The target, a beta-hydroxyacyl-ACP dehydratase from Pseudomonadota: MSPFPAPDALLPHRSPNLLISGLTACTADHVAAYAEIVPDQWYSDAKGGMPAWVGIELMAQAIAAFVGMEGRRNGRPPKIGYLLGTRAYRSEWPTFPAHTRIDIKAELVFRDDSGLGAFDCTLHHDGMQIADATLKVYETPDHE

The starting design, a 70-residue minibinder: QTAAERFFTANAKEIRKDAVDLYEQLIKMAEKEGKEDIVKKLKKKLEELKNAPDDELPKVFGNAVLFFLN

The predicted pose of the binder on its target:
């Protein structure tokens, strides 16, 4: 059905820390993923929802999947990556309700030879943008 | 010294500032949710970020957010 590998083939993350459910698109400068929000997780609120601040991790895992896809296309193993931060994370929703689907988009804005990169990320539900951030990341070099 | 240690050392001022800003935002959000255990964990990590030597920042970052590991 999906032409993309499962997230556990692209990321080192495992349950309960692997939060994205799959990829829906991946190009040289863009990735789209989705997450099915499930209750009874370490982060869950009283209603089983994912608090909005966890959305940063959804964005970060989409970026990691983008890097993982690059590695597969070029025959390289997954790299260690670091989330350096974001200046502004905004979410219209305080919580992403249990049993909803959140769509994640990340677009590469900047990447240099030192390993510094930046991605413009958004979260969506039913086609409506509900969150955004620009995430800075560091990717270790392939040889170290 | 690893490539990560060199990168973080060379850019430590900006990296530390951005991480502190992120953790302060995360703490505020967790406080609104009433997640006291998470707030304590985030505050402890914020202190580690402020005080860690530049070349130890990669280790602190490795445990700071759910962006995992190997």
């Amino acid at each position: 059905m999906s032409p993309f590998p499962a997230p556990d083939a692209l990321l080192p993350h495992r349950s309960p820390n692997l939060l994205i459910s799959g990829l829906t698109a991946c190009t040289a400068d863009h990735v789209a993923a989705y997450a099915e929000i499930v209750p009874d997780q370490w982060y869950s609120d009283a209603k089983g929802g994912m608090p909005a601040w966890v959305g940063i991790e959804l964005m970060a895992q989409a970026i990691a999947a983008f890097v993982g896809m690059e590695g597969r296309r070029n025959g390289r193993p997954p790299k260690i990556g670091y989330l350096l931060g974001t200046r502004a994370y905004r979410s219209e929703w305080p919580t992403f309700p249990a049993h909803t689907r959140i769509d994640i988009k990340a677009e590469l804005v900047f990447r240099d030879d030192s390993g510094l990169g930046a991605f413009d990320c958004t979260l969506h539900h039913d086609g409506m943008q509900i969150a955004d951030a620009t995430l800075k990341v560091y990717e270790t070099p392939d040889h170290e | 010294q690893t490539a990560a240690e060199r990168f973080f050392t060379a850019n430590a001022k900006e990296i530390r500032k951005d991480a502190v800003d992120l953790y302060e935002q995360l703490i505020k959000m967790a406080e609104k949710e009433g997640k006291e255990d998470i707030v304590k964990k985030l505050k402890k990590k914020l202190e580690e970020l402020k005080n860690a030597p530049d070349d130890e920042l990669p280790k602190v970052f490795g445990n700071a957010v759910l962006f995992f590991l190997n």

The site ran from a target strand carrying Y82, L83 and L84, past positively charged R87 and K136, to an aromatic patch at W42 and W53. The binder laid its long first helix across this surface, supported by three shorter helices. All structures and binding outcomes here were computed, and none was measured.

## Mutant 1: R6M/L66F/F67I

When R6M/L66F/F67I was introduced, the predicted complex was about as tight as before. In helix 1, M6 gave up a salt bridge to target E144. In helix 4, F66 lay against target H13 and N17 instead of E57, and I67 only grazed target L83. The starting design remained the current lead.

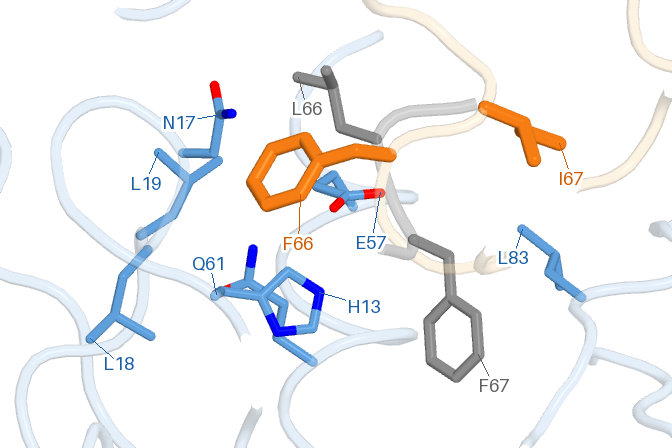
L66F/F67I, with old side chains in gray, new ones in orange, and target residues including H13, N17, E57 and L83 in blue. Throughout, dashed lines are the polar contacts of just the one model drawn; a bond that most other predictions lack is treated as absent in the text.

## Mutant 2: R6W/E14Y

The R6W/E14Y mutant was predicted to bind worse than the current lead. On helix 1, R6 had paired with target E144, and E14 with target R87 and K136. Neither aromatic replacement found a lasting partner, and binder I15 lost touch with target L84, so charge pairs seem to have been traded for nothing.

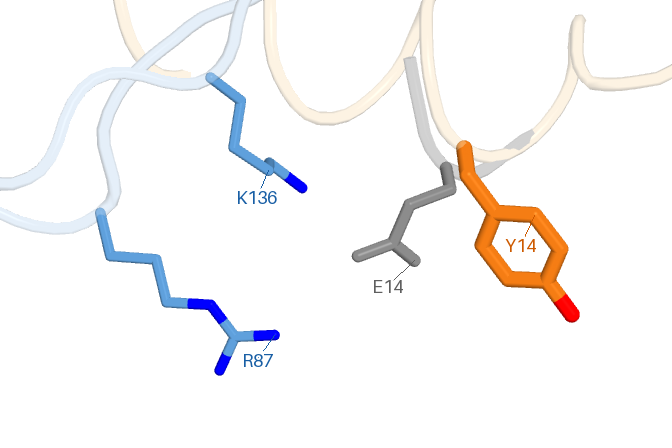
E14Y beside target R87 and K136.

## Mutant 3: E14D/L66M

For E14D/L66M, predicted affinity was about level with the current lead. The shorter D14 no longer bridged to target R87 and K136, and M66 made no stable contact. Binder D18 also lost its pairing with target R87, while binder K17 moved clear of that like charge. The contacts do not readily explain why these losses cost so little.

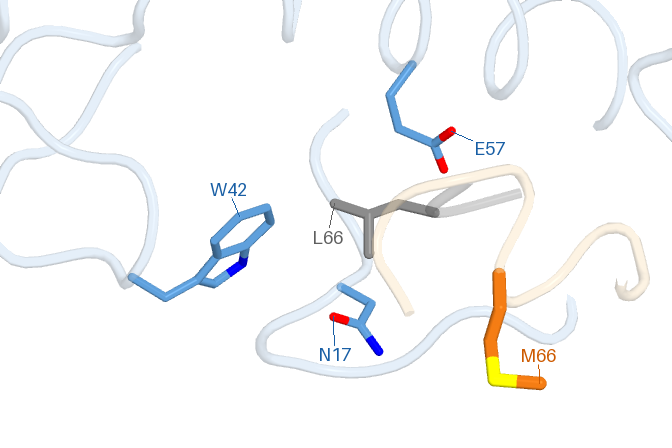
L66M near target N17, W42 and E57.

## Mutant 4: D21A/L22M

The D21A/L22M substitutions enhanced predicted affinity, and both were carried forward. Midway along helix 1, L22 had only skimmed the surface, whereas the longer, flexible M22 settled against target I56, L83, G85 and T86. A21 replaced an unpartnered acid and brushed target T86 and R87. Binder Q25 and L26 also gained packing, though helix 3 lost some. A closer fit of helix 1 is the likely reason, but the credit cannot be divided between the edits.

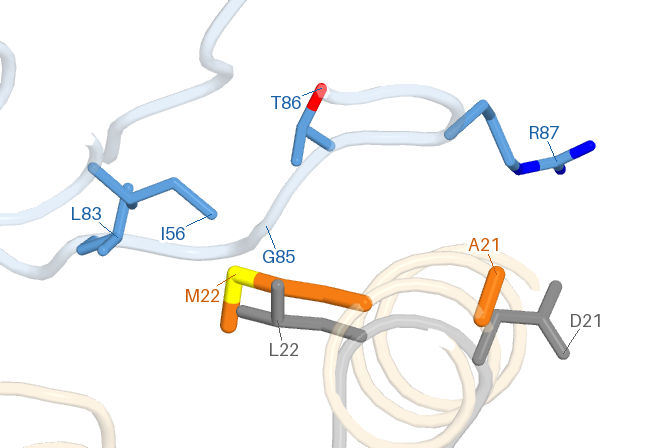
D21A/L22M with target I56, L83, G85, T86 and R87.

## Mutant 5: D18S/Q25G/I38Y

Modeled next was D18S/Q25G/I38Y, which appeared to impair binding. S18 exchanged salt bridges with target R87 and K136 for a hydrogen bond to the target backbone at T86. G25 lost glutamine's packing and hydrogen bond at target Y89. In helix 2, Y38 added a hydrogen bond to the backbone of target W42, apparently too little to compensate.

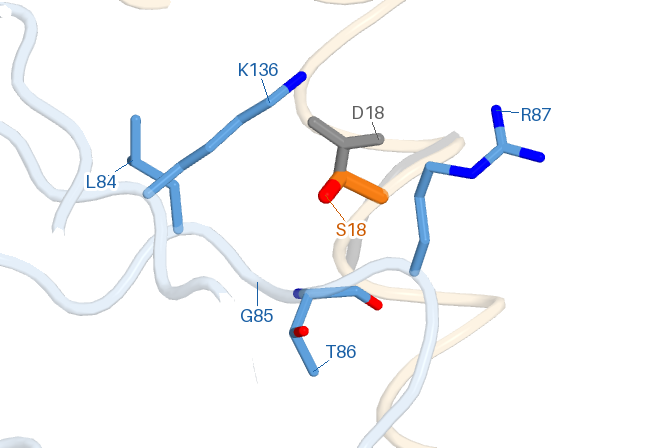
D18S near target T86, R87 and K136.

## Mutant 6: D18E/L66R/L69V

With D18E/L66R/L69V, the predicted complex was weaker. E18 kept its salt bridges and added packing, which points suspicion at helix 4. There, R66 gave up leucine's fit against target I56, E57 and L83 for a backbone hydrogen bond to target H13, and the smaller V69 lost target W42.

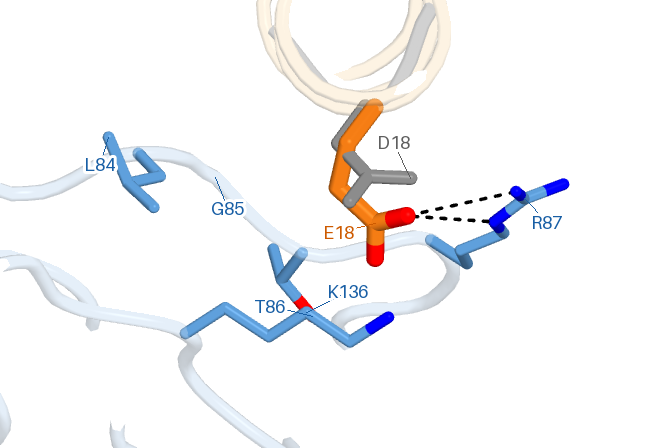
D18E with target G85, T86, R87 and K136.

## Mutant 7: A3I/E14L/I38Y

The A3I/E14L/I38Y mutant was predicted to bind far worse. At the start of helix 1, the bulkier I3 still touched target P141 but lost alanine's backbone hydrogen bonds to target Y138 and E144. L14 could not pair with target R87. These losses may have outweighed the new contacts between binder Y38 and target W42.

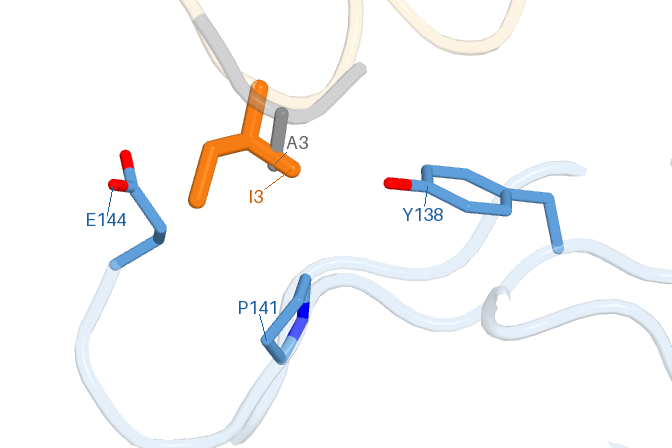
A3I beside target Y138, P141 and E144.

## Mutant 8: A19G/L66M/F67D

A19G/L66M/F67D brought a gain in predicted affinity and became the current lead. M66 nestled among target W42, Y43, V54 and E57, D67 hydrogen-bonded to target N17, and binder N70 reached target W42. G19, like the alanine before it, only grazed target L84. L66M had found no stable contact in mutant 3, so its new fit probably depended on context, perhaps on having a small polar neighbor in place of phenylalanine.

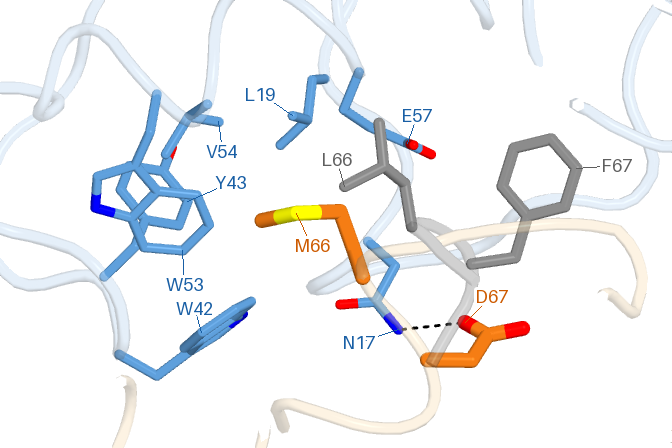
L66M/F67D near target N17, W42, Y43, V54 and E57, with the old binder laid onto the new pose.

## Mutant 9: R6L/D18S

The R6L/D18S substitutions reduced predicted affinity. By now R6 only brushed target E144, so leucine had little contact to lose. S18 hydrogen-bonded to the backbone of target L84 but gave up the bridges to target R87 and K136, and binder E14 and K17 parted from that arginine too. As in mutant 5, serine seemed a poor substitute beside this basic patch.

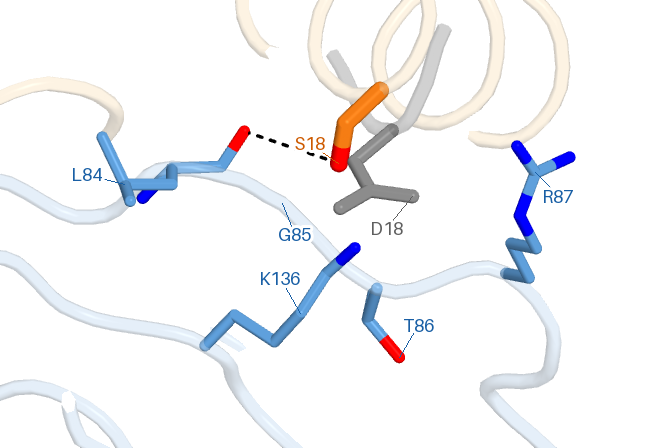
D18S with target L84, R87 and K136.

## Mutant 10: E33L/I38L/V65E

In the model, E33L/I38L/V65E appeared to impair binding severely. L33, at the end of helix 1, stayed against target P51 and removed a like-charge encounter with target D45. However, L38 lost target W42, as did binder M66 and N70, while E65 in helix 4 only skimmed target P12 and H13. Loosening around the target's aromatic patch may explain the drop.

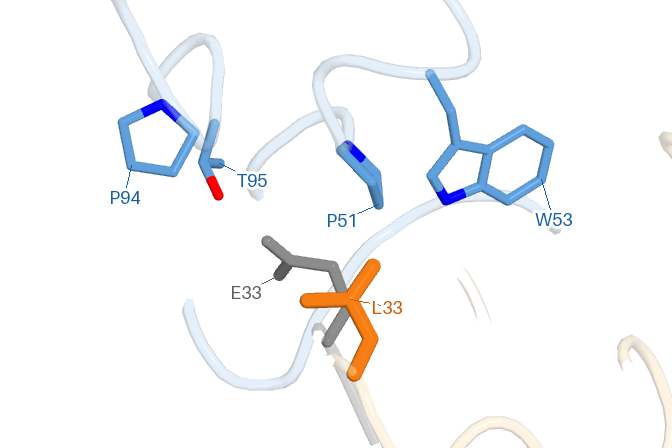
E33L near target P51 and W53.

## Mutant 11: D18L/L69Y

When D18L/L69Y was introduced, predicted binding was essentially unchanged. L18 lost the salt bridges but spread along target L84 through R87 and against K136. Y69 kept target W42 and exchanged W53 for P16 and N17. Broad packing at position 18 may stand in for charge pairing, although Y69 could also have offset a loss. Neither edit was kept.

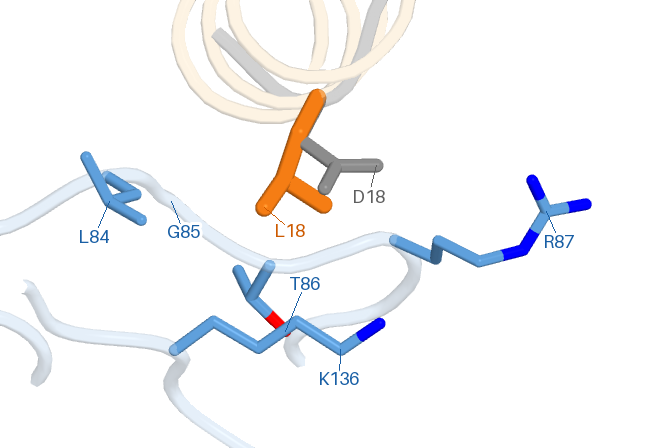
D18L with target L84, G85, T86, R87 and K136.

## Mutant 12: F8E/I15M/G62A

The F8E/I15M/G62A mutant was expected to bind far worse. On helix 1, the F8 ring had rested among target Y82, L84 and Y138, where glutamate found no hold, and binder A3, A4 and F7 lost contacts too. M15 still touched target L84, and A62 in helix 3 met target Y82. Putting a charge in place of a hydrophobic anchor is the likeliest cause.

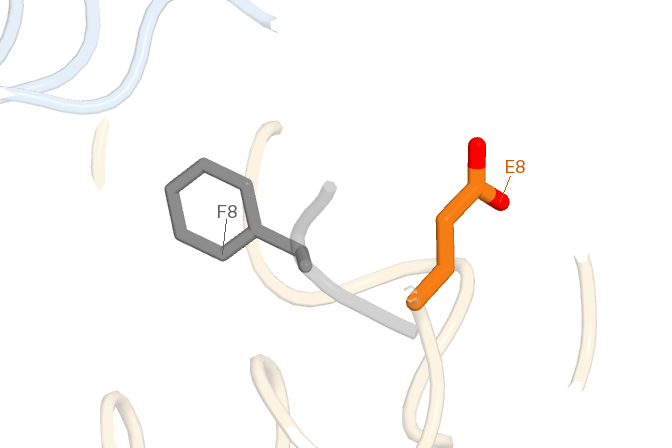
F8E, with the old binder laid onto the new pose and no target residue close enough to draw.

## Mutant 13: F8Y/E33D/N63T

F8Y/E33D/N63T gave a loss in predicted affinity. Tyrosine adds only a hydroxyl, yet Y8 kept just target L84 and lost Y82 and Y138, suggesting little tolerance for a polar group there. D33 gained a hydrogen bond to target W53, and loop position 63 stayed at the fringe of the interface.

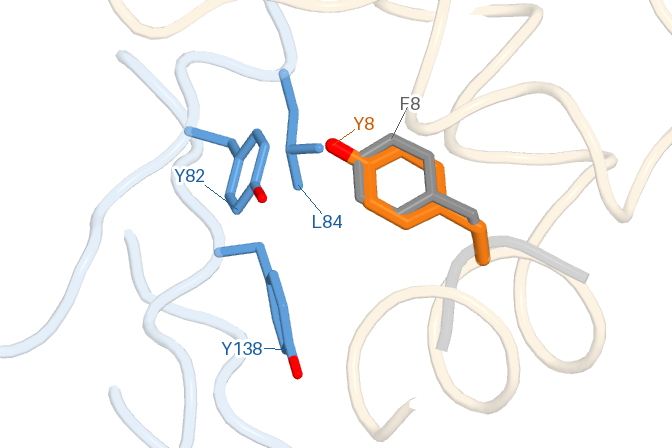
F8Y beside target Y82, L84 and Y138.

## Mutant 14: K17E/N63G/D67E

The K17E/N63G/D67E substitutions were about neutral for predicted affinity and were not kept. On helix 1, E17 turned a like-charge contact with target R87 into a salt bridge, while binder E14 lost its own bridge to that arginine. E67 touched target N17 without aspartate's hydrogen bond, and G63 made no lasting contact. Gains and losses may have canceled.

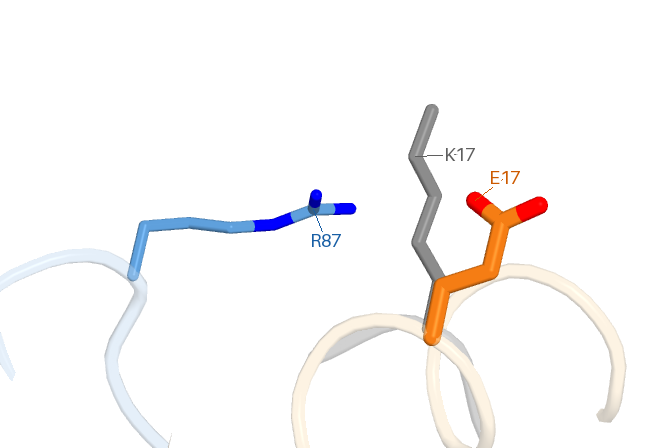
K17E beside target R87.

## Mutant 15: G19Y/L26M/L69W

The next model carried G19Y/L26M/L69W, which appeared to impair binding greatly. M26 and W69 kept their predecessors' partners, and Y19 added contacts along target L83 to G85. Elsewhere, binder F8 lost target Y138, M66 lost target V54, and D67 lost its bond to target N17. The added bulk plausibly pushed the binder out of its earlier fit.

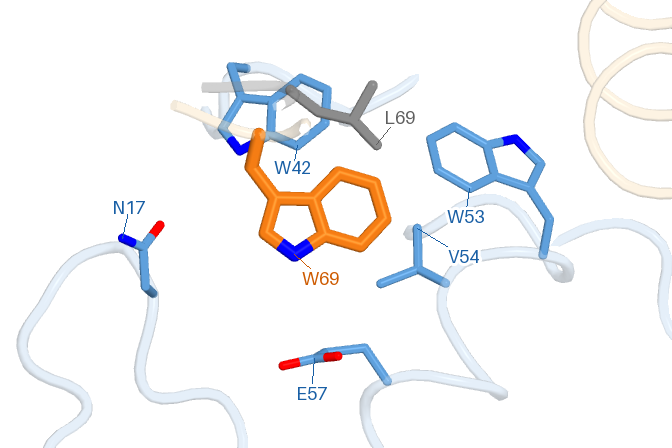
L69W near target N17, W42, W53 and V54.

## Mutant 16: K17E/G62E/N70Q

With K17E/G62E/N70Q, the predicted complex was tighter, and this became the current lead. E17 again took over target R87 from binder E14, while E62 only brushed target Y82. At the binder's C-terminus, the longer Q70 kept target W42 and hydrogen-bonded to target N17, which binder M66 now touched as well. K17E had also been part of a neutral mutant, so the benefit may have needed this firmer hold at the tail.

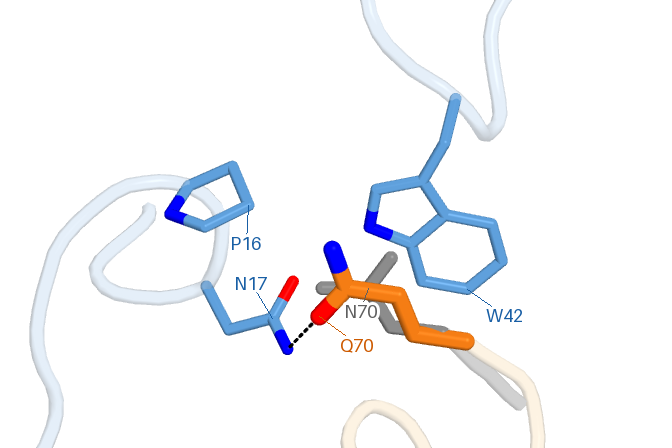
N70Q with target P16, N17 and W42.

## Mutant 17: E14K/M66F

The E14K/M66F mutant was predicted to bind worse. K14 replaced a salt bridge to target K136 with a positive charge near both K136 and R87. The rigid F66 ring kept target W42, V54 and E57 but lost N17, Y43 and W53. Repulsion, poorer fit or both could be responsible.

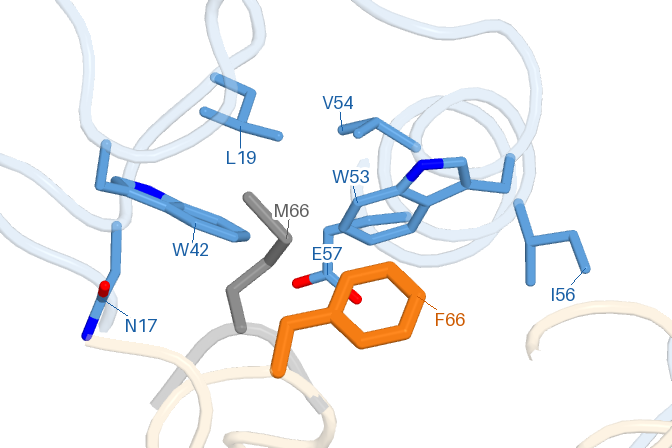
M66F near target N17, W42, W53, V54 and E57.

## Mutant 18: F7L/E33D/L69F

F7L/E33D/L69F produced a large loss in predicted affinity. Early in helix 1, the smaller L7 no longer reached target L84, and D33 lacked the hydrogen bond to target W53 that E33 made in the current lead. F69 added contacts with target V54 and E57, but binder Q70 lost target N17 and W42, and M66 lost target Y43. The ring may have crowded its neighbors.

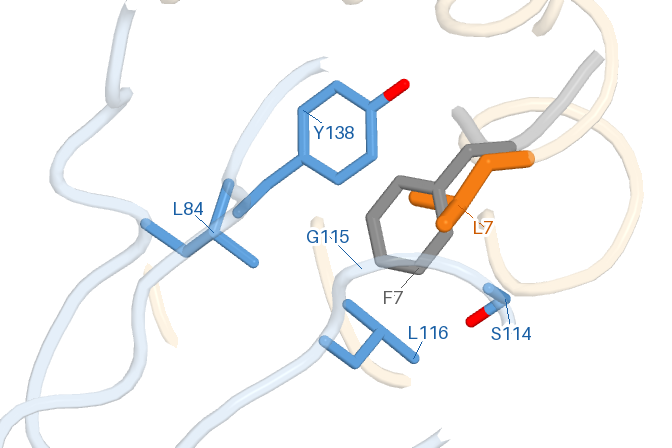
F7L with target L84, S114, L116 and Y138.

## What this target wants

The best design overall was mutant 16, which carried K17E/A19G/D21A/L22M/G62E/L66M/F67D/N70Q relative to the start. It was predicted to bind far better than the starting design, with a confidently modeled interface.

Its sequence: QTAAERFFTANAKEIREDGVAMYEQLIKMAEKEGKEDIVKKLKKKLEELKNAPDDELPKVFENAVMDFLQ

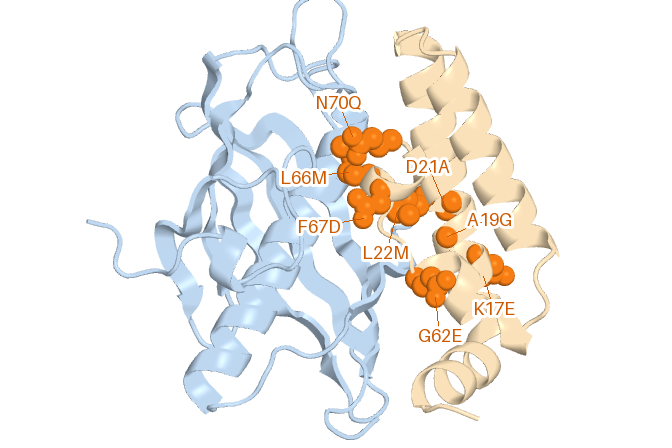
The whole final complex, with the target in pale blue, the binder in pale orange, and side chains that differ from the start as orange spheres.

Every mutant combined edits, so preferences at single positions are inferences. Along helix 1, the predictions favored phenylalanines at 7 and 8 against target L84 and Y138, and acids at 14, 17 and 18 facing target R87 and K136, though leucine was tolerated at 18. Farther along, they favored small residues at 19 and 21, methionine at 22 reaching target I56 and the strand, and glutamine at 25 bonding to the backbone of target Y89.

Around target W42 and W53, the predictions favored keeping binder L26, M29, E33, I38 and L69, with a flexible methionine at 66. Aspartate at 67 and glutamine at 70 supplied hydrogen bonds to target N17.

They went against mutants with a polar group at 8, positive charge at 14 or 66, serine at 18, or a large ring at 19. Extra contacts from a bigger side chain tended not to pay when the binder lost its hold elsewhere.